Student: The target is Immunity protein 50 from Sphingomonadales: MSGEKHPKLENVDLDTSYVLGVIYDDVSLTLEMDFHLLEGHPRFEHTDAEEGCYRKGFIRFSDMEDLRLKKTRAADSADLDLSVIESATLDGEYFHMLGGWGEIELTASSIRIAID

The starting design is a 91-residue helical minibinder: SIDEARKELVEKVVNASEEEVPDLVRDFVEKMFAEGEADKDLSHRLLLYFDVEEKYLEKYGDPEKARKAALLAFKLFSKYAQEELAKMRAQ

A model of the two together, with the target as the first chain:
């Protein structure tokens, strides 16, 4: 059944979060993240920062099917800001993210989210 | 430049057997770190993925094999970059 929000992402705005790293090993893809926390999140702390409250953590996808990385922008240099997320959706087992370099798409039956 | 070395790596990987690819990727990653571009790990890795997929498809005409070849290179790059980071921290 699609449309259920992952419990760990309640009061997290992925679209304004940042990707700090991508690790891919034999069995998993891990996105190292700077999560944008919204008021109501257990880890939320009021901050003077204009952008709001951010906490580091990760999303780990395991038992993936159909992992695809797609180039959606012309890029010929390693100088692009790859941390920027334009949109990100986790819908059940399906994950899609569009960023400054392109697009990541996958289905994973095991998804672990940790927020520091 | 490391950008030029990465483009050379793409050609080598597309023409290599699967068993040769690990050493090719490792050599590039070591060079990238030695020349001070460790902070561009993800950028170089993504560009490698895209270029390998494109060149493999151009040469062999099989989209799924091209994607698999690109993913293998991406995975190996990730592995060797983490190994280089560990060496730097152990020093």
């Amino acid at each position: 059944m699609s449309g259920e929000k992952h419990p760990k992402l309640e009061n997290v705005d992925l679209d304004t979060s940042y990707v700090l790293g991508v690790i891919y090993d034999d069995v998993s893809l891990t996105l190292e993240m700077d999560f944008h926390l919204l008021e109501g999140h257990p880890r939320f702390e009021h901050t003077d920062a204009e952008e709001g409250c951010y906490r580091k953590g990760f999303i780990r996808f395991s038992d993936m099917e159909d992992l695809r990385l797609k180039k959606t922008r012309a890029a010929d240099s390693a100088d692009l800001d790859l941390s920027v997320i334009e949109s990100a959706t986790l819908d059940g087992e399906y994950f899609h993210m569009l960023g400054g370099w392109g697009e990541i798409e996958l289905t994973a039956s095991s998804i672990r989210i940790a927020i520091d | 430049s490391i950008d030029e070395a990465r483009k050379e790596l793409v050609e080598k990987v597309v023409n290599a057997s699967e068993e040769e690819v690990p050493d090719l990727v490792r050599d590039f990653v070591e060079k990238m770190f030695a020349e001070g571009e460790a902070d561009k790990d993800l950028s170089h890795r993504l560009l490698l993925y895209f270029d390998v997929e494109e060149k493999y498809l151009e040469k062999y005409g099989d989209p799924e094999k091209a994607r698999k070849a690109a993913l293998l290179a991406f995975k190996l790059f990730s592995k060797y970059a983490q190994e280089e980071l560990a060496k730097m921290r152990a020093q």

What is the site like?

Tutor: The target offers strands spanning Val19 to Asp25 and Arg68 to Lys71, a loop running from Ala75 to Ser83, and Trp101, so hydrophobic and charged side chains lie close together. All the structures and binding effects here are computed predictions, with no laboratory measurement behind them. The starting design has no reliable placement on the target.

Student: The first trial puts alanine in place of the binder's Leu9. What happens?

Tutor: Leu9, in helix 1, has no pose from which to read contacts. The variant is superior by the score and becomes the working design. Ala9 makes no lasting target contact, so any benefit is presumably indirect.

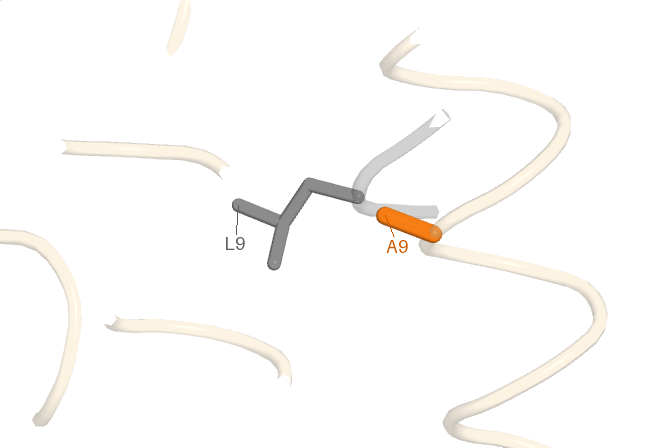
Alanine (orange) in place of Leu9 (gray), with no target residue (blue in the close-ups) near enough to draw. The close-ups each come from a single predicted structure, whose polar contacts are dashed; only those that persist from model to model count as bonds in the text.

Student: What about leucine in place of Phe74?

Tutor: Phe74, in helix 4, rests against the target's Tyr24 and Leu69. The calculation strongly favors the substitution, and it is kept. Leu74 touches only Tyr24. Elsewhere, binder Asp3 gains a hydrogen bond to target Ser77, and binder Leu42 trades target Leu82 for Val19 and Gly21. A smaller hydrophobic side chain may let the whole binder settle differently.

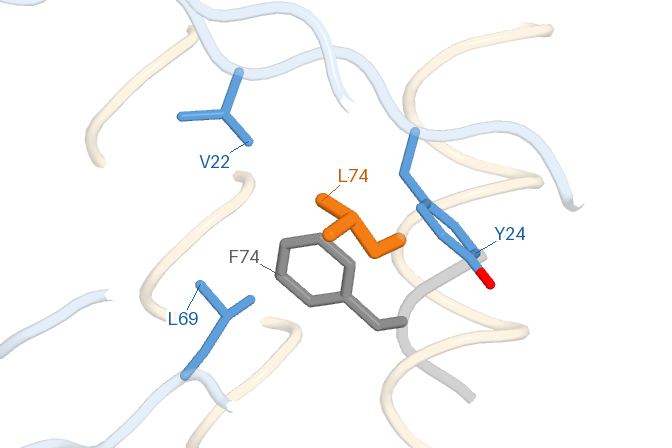
Leucine in place of Phe74, with target Val22, Tyr24 and Leu69.

Student: And glutamate in place of Ser43?

Tutor: Ser43, in helix 3, lies against target Ala78 and Leu82 and hydrogen-bonds to the backbone of Leu80. The predicted effect is strongly negative. No dependable pose remains, perhaps because this design cannot accommodate a longer, charged side chain beside the loop.

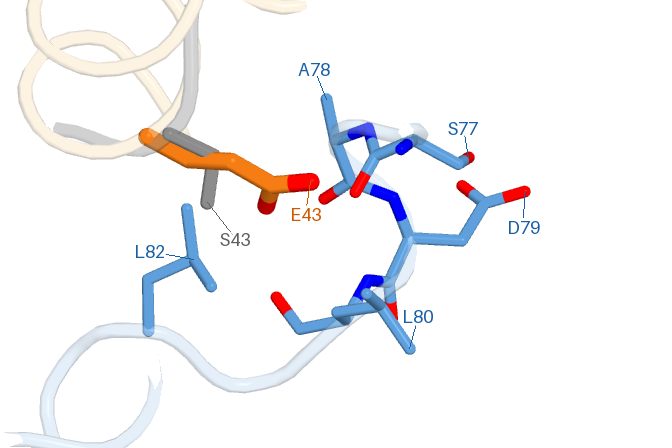
Glutamate in place of Ser43, overlaid on the earlier pose, with target Ala78, Leu80 and Leu82.

Student: How does valine in place of Lys40 fare?

Tutor: From a binder loop, Lys40 touches target Ala78 and forms a salt bridge with Asp79. Valine is far inferior by the score. It has no stable target contact, and the hydrogen bond from Asp3 to target Ser77 also goes. Lysine's reach and positive charge probably help hold this acidic loop.

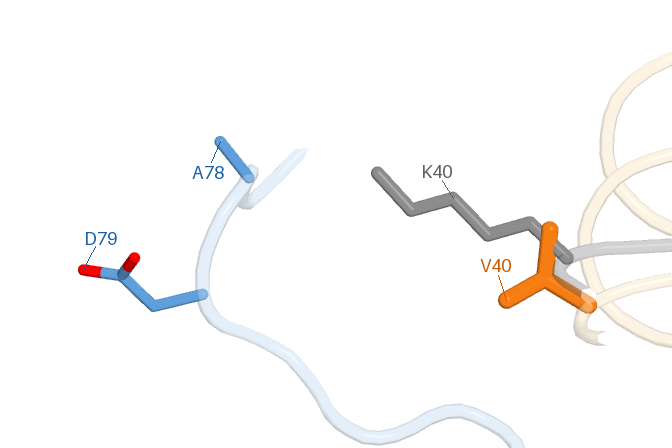
Valine in place of Lys40, with target Ala78 and Asp79.

Student: What does leucine in place of Asp3 do?

Tutor: Asp3, in helix 1, touches and hydrogen-bonds to target Ser77. Leucine is heavily disfavored by the calculation. It finds no lasting partner, plausibly because a hydrocarbon side chain cannot accept that hydrogen bond.

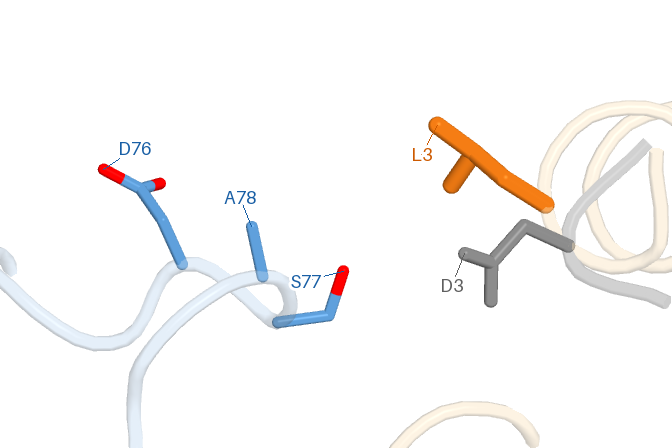
Leucine in place of Asp3, with target Asp76, Ser77 and Ala78.

Student: And tyrosine in place of Ser43?

Tutor: The serine still meets target Ala78, Leu82 and the Leu80 backbone. By the score, tyrosine is much inferior. The binder loses its defined placement, suggesting that a bulky ring fits poorly where a small hydroxyl side chain approaches the backbone.

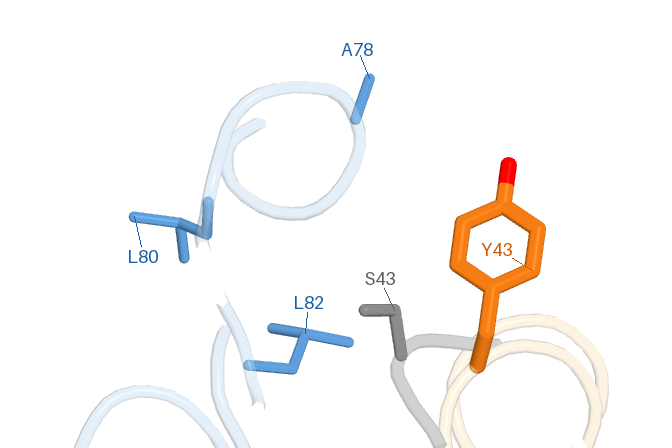
Tyrosine in place of Ser43, with target Ala78, Leu80 and Leu82.

Student: What comes of isoleucine in place of Leu46?

Tutor: Leu46, in helix 3, leans on target Trp101. The substitution has a large negative predicted effect, and the pose becomes uncertain. Isoleucine branches closer to the backbone, which might disturb packing in this particular design.

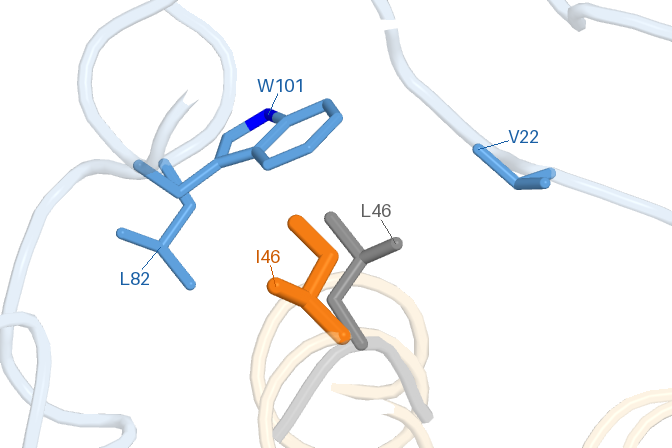
Isoleucine in place of Leu46, overlaid on the earlier pose, with target Val22, Leu82 and Trp101.

Student: How about glycine in place of Glu37?

Tutor: Glu37 sits in a binder loop without persistent target contact. The calculation strongly disfavors glycine and gives no reliable pose. Contacts do not explain this, though extra loop flexibility is one possibility.

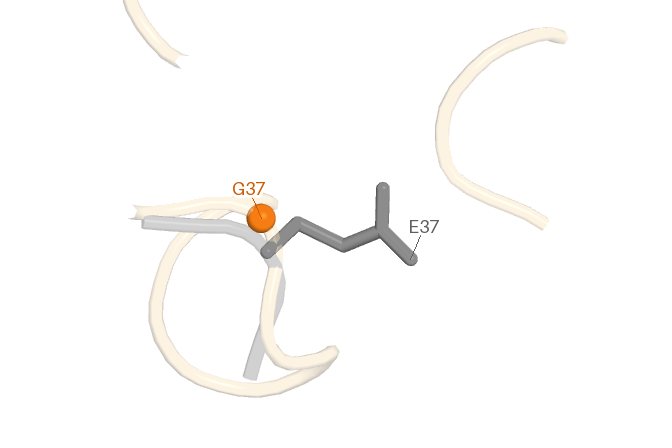
Glycine in place of Glu37, overlaid on the earlier pose, with no target residue near enough to draw.

Student: What happens with tyrosine in place of Arg45?

Tutor: Arg45, in helix 3, touches target Val22 and hydrogen-bonds to its backbone. Tyrosine is inferior by the score. It keeps the contact without the bond. Binder Glu54 gains a salt bridge to target Lys71, but Lys40 lets go of target Ala78 and Asp79, and Asp3 loses its bond to Ser77. The ring may shift the binder away from that loop.

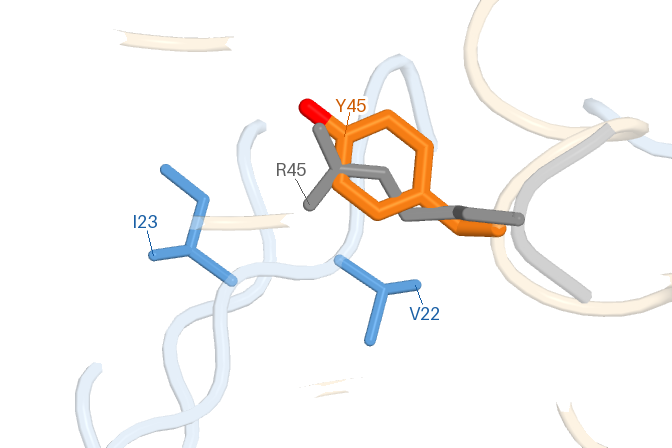
Tyrosine in place of Arg45, with target Val22 and Ile23.

Student: And threonine in place of Arg45, starting from those same Val22 contacts?

Tutor: The predicted effect is positive, and Thr45 joins the working design. It only grazes target Val22, which binder Leu42 stops touching. Arginine's hydrogen bond thus seems dispensable. A compact residue may fit more easily here, but no new contact accounts for the gain.

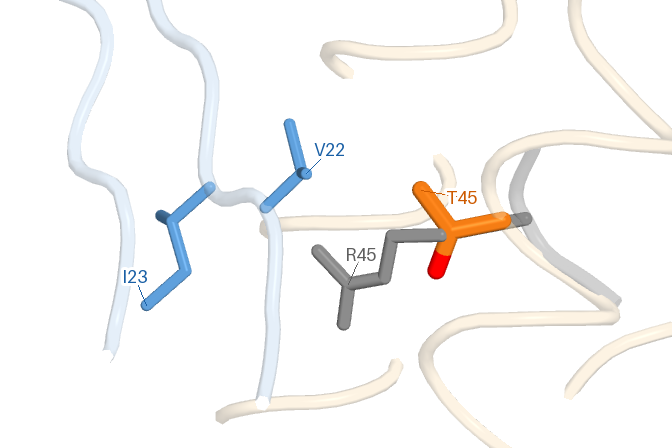
Threonine in place of Arg45, with target Val22 and Ile23.

Student: What about serine in place of Leu74?

Tutor: Leu74 lies against target Tyr24. Serine is disfavored by the calculation. It still touches Tyr24 and even hydrogen-bonds to it, and helix 3 gains contacts, but Asp3 detaches from target Ser77 and Ala78. An added hydrogen bond apparently does not replace leucine's hydrophobic bulk.

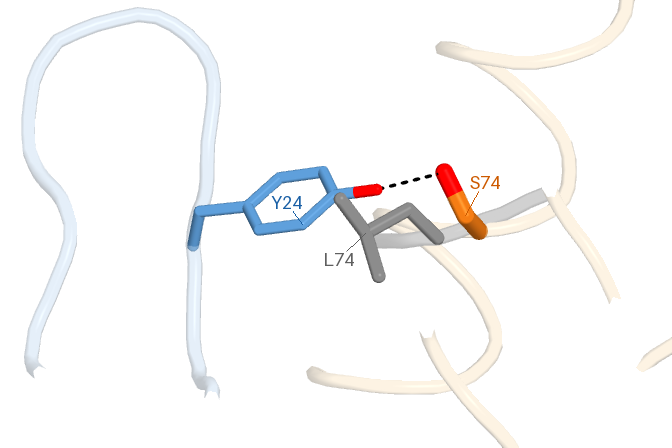
Serine in place of Leu74, with target Tyr24.

Student: How does valine in place of both Leu71 and Leu74 fare?

Tutor: Both helix 4 leucines contact target Tyr24. The pair of valines is far inferior by the score, leaving no trustworthy pose. Valine is shorter and less suited to helices, which could matter, but neither substitution can be blamed individually.

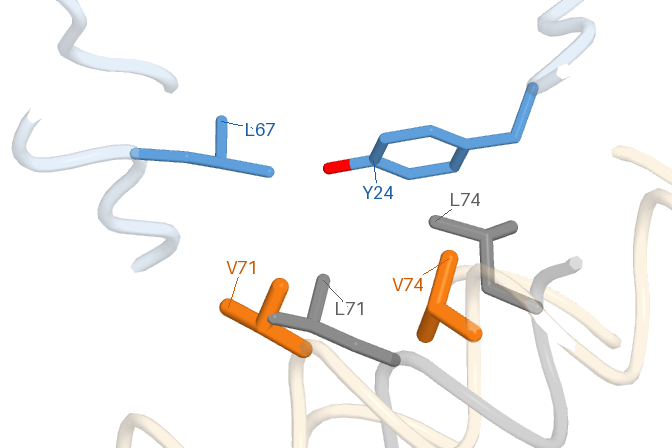
Valines in place of Leu71 and Leu74, with target Tyr24 and Leu67.

Student: And glutamate in place of Phe50?

Tutor: Phe50, in helix 3, nestles among target Leu69, Lys70, Lys71 and Trp101. The predicted effect is sharply negative. Glutamate retains only Lys71 and Trp101, and binder Ser43 loses its backbone hydrogen bond. Despite the lysines, this patch seems to prefer a broad nonpolar ring to a negative charge.

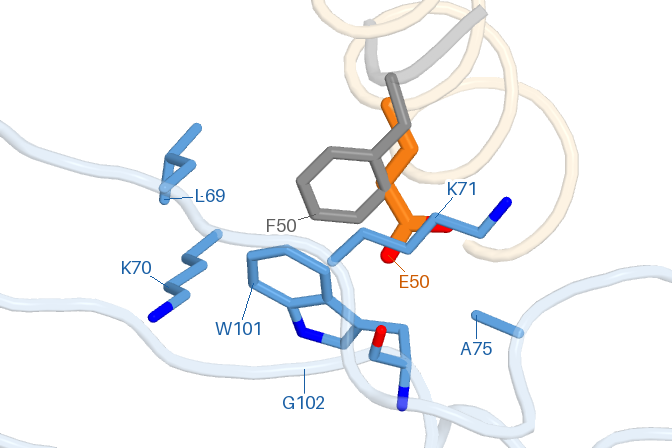
Glutamate in place of Phe50, with target Leu69, Lys70, Lys71 and Trp101.

Student: What about isoleucine in place of both Asp41 and Leu46?

Tutor: In helix 3, Asp41 has no regular target partner, while Leu46 now touches target Leu82 and Trp101. The calculation favors the pair, so both are carried forward. Ile46 keeps those contacts and Ile41 adds none, leaving the gain unexplained. Ile46 alone is strongly disfavored in the earlier design, but that design also lacks Thr45, so Ile41 cannot simply take the credit.

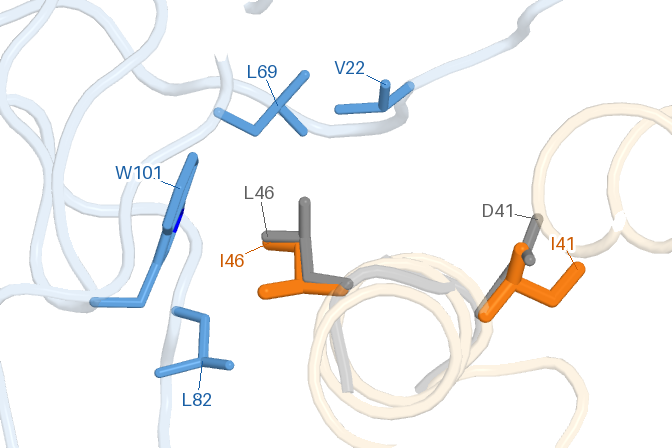
Isoleucines in place of Asp41 and Leu46, with target Val22, Leu69, Leu82 and Trp101.

Student: What does glutamate in place of Ser43 do in this working design?

Tutor: Ser43 again contacts target Ala78, Leu82 and the Leu80 backbone. The variant is about level by the score, and serine stays. Glu43 touches only Leu82, which binder Leu42 also picks up, while Asp3 loses its loop contacts. Set beside the earlier large penalty, this suggests that tolerance depends on the neighboring binder residues.

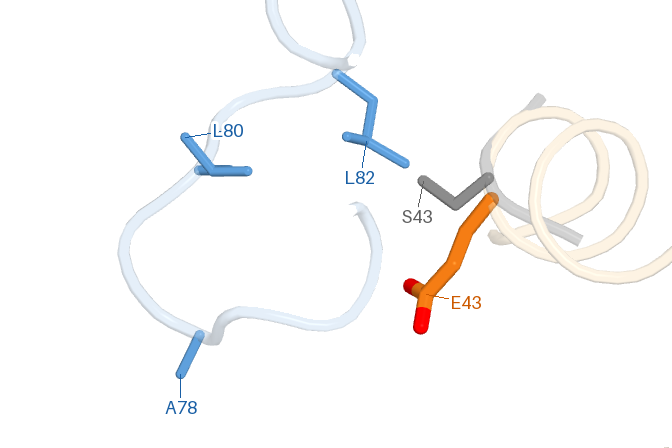
Glutamate in place of Ser43, with target Ala78, Leu80 and Leu82.

Student: And glycine in place of Leu74?

Tutor: Leucine's partner is still target Tyr24. Glycine is strongly disfavored by the calculation. It scarcely reaches that residue, although the backbone of binder Leu71 gains a hydrogen bond to it. Removing the side chain probably sacrifices packing and may loosen the helix.

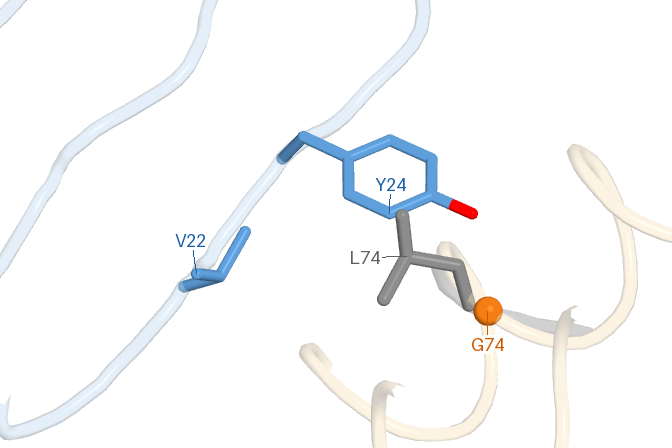
Glycine in place of Leu74, with target Val22 and Tyr24.

Student: How about methionine in place of Arg6?

Tutor: Arg6, in helix 1, just brushes target Asp76. Methionine proves far inferior by the score. It has no steady partner, and Asp3 loses target Ser77 and Ala78. Arginine's charge may help orient the helix toward the acidic loop, though so faint a contact hardly explains the size of the effect.

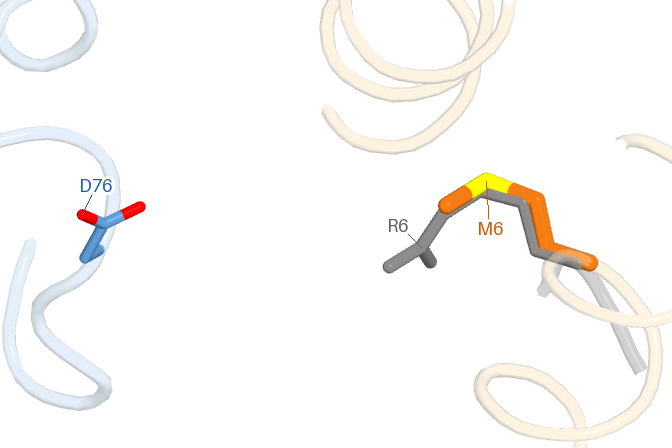
Methionine in place of Arg6, with target Asp76.

Student: What happens with serine in place of Leu42?

Tutor: Leu42, in helix 3, covers target Val19, Leu20, Gly21 and Ser83. The predicted effect is large and negative. Serine reaches only Leu20 and Gly21, while binder Ser43 loses its bond to target Leu80 and Ile46 loses target Leu82. Leucine likely fills a space that a small polar residue cannot, steadying its neighbors too.

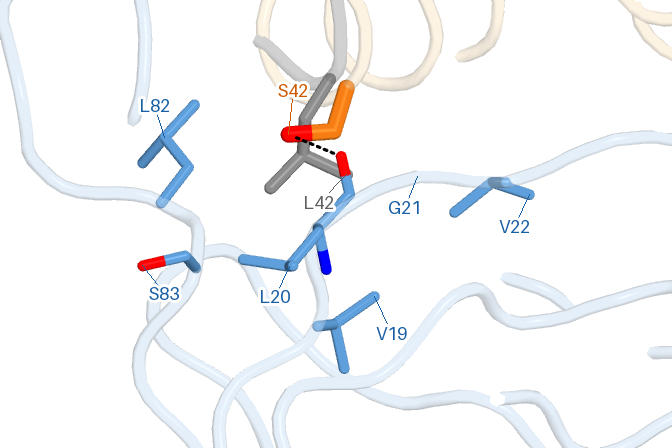
Serine in place of Leu42, with target Val19, Leu20, Gly21 and Ser83.

Student: Which design is best overall?

Tutor: The one carrying Ala9, Ile41, Thr45, Ile46 and Leu74. It is far superior to the start by the score, and its interface is predicted with confidence.

Its sequence is: SIDEARKEAVEKVVNASEEEVPDLVRDFVEKMFAEGEADKILSHTILLYFDVEEKYLEKYGDPEKARKAALLALKLFSKYAQEELAKMRAQ

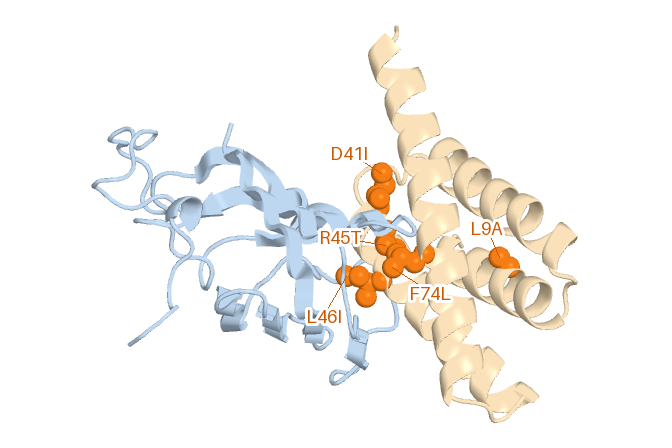
The final complex, with the target pale blue, the binder pale orange and side chains that differ from the start as orange spheres.

Student: So what does this target want from a binder?

Tutor: The predictions favor a hydrophobic face built from two binder helices. Helix 3 supplies leucine at 42 for the target's Val19 to Gly21, an aliphatic residue at 46 for Leu82 and Trp101, and an aromatic ring at 50 between Leu69 and Trp101. Helix 4 sets leucines at 71 and 74 against target Tyr24. At 74, leucine is preferred to both the larger phenylalanine and the smaller serine or glycine.

For the target's acidic loop, they favor polar partners: aspartate at 3 for Ser77, lysine at 40 for Asp79, arginine at 6 near Asp76, and a small serine at 43 for the Leu80 backbone. The modelled complex also has salt bridges from binder Glu54, Glu64 and Lys75 to target Lys71, Arg68 and Asp26, respectively, though no trial substitutes those positions.

The calculations discourage making the hydrophobic anchors small or polar, swapping the charges at 3, 6 or 40 for nonpolar side chains, and placing tyrosine at 43 or 45 or glycine at 37. Their verdicts on glutamate at 43 and isoleucine at 46 change with the surrounding sequence, so those choices need judging in the design that will carry them.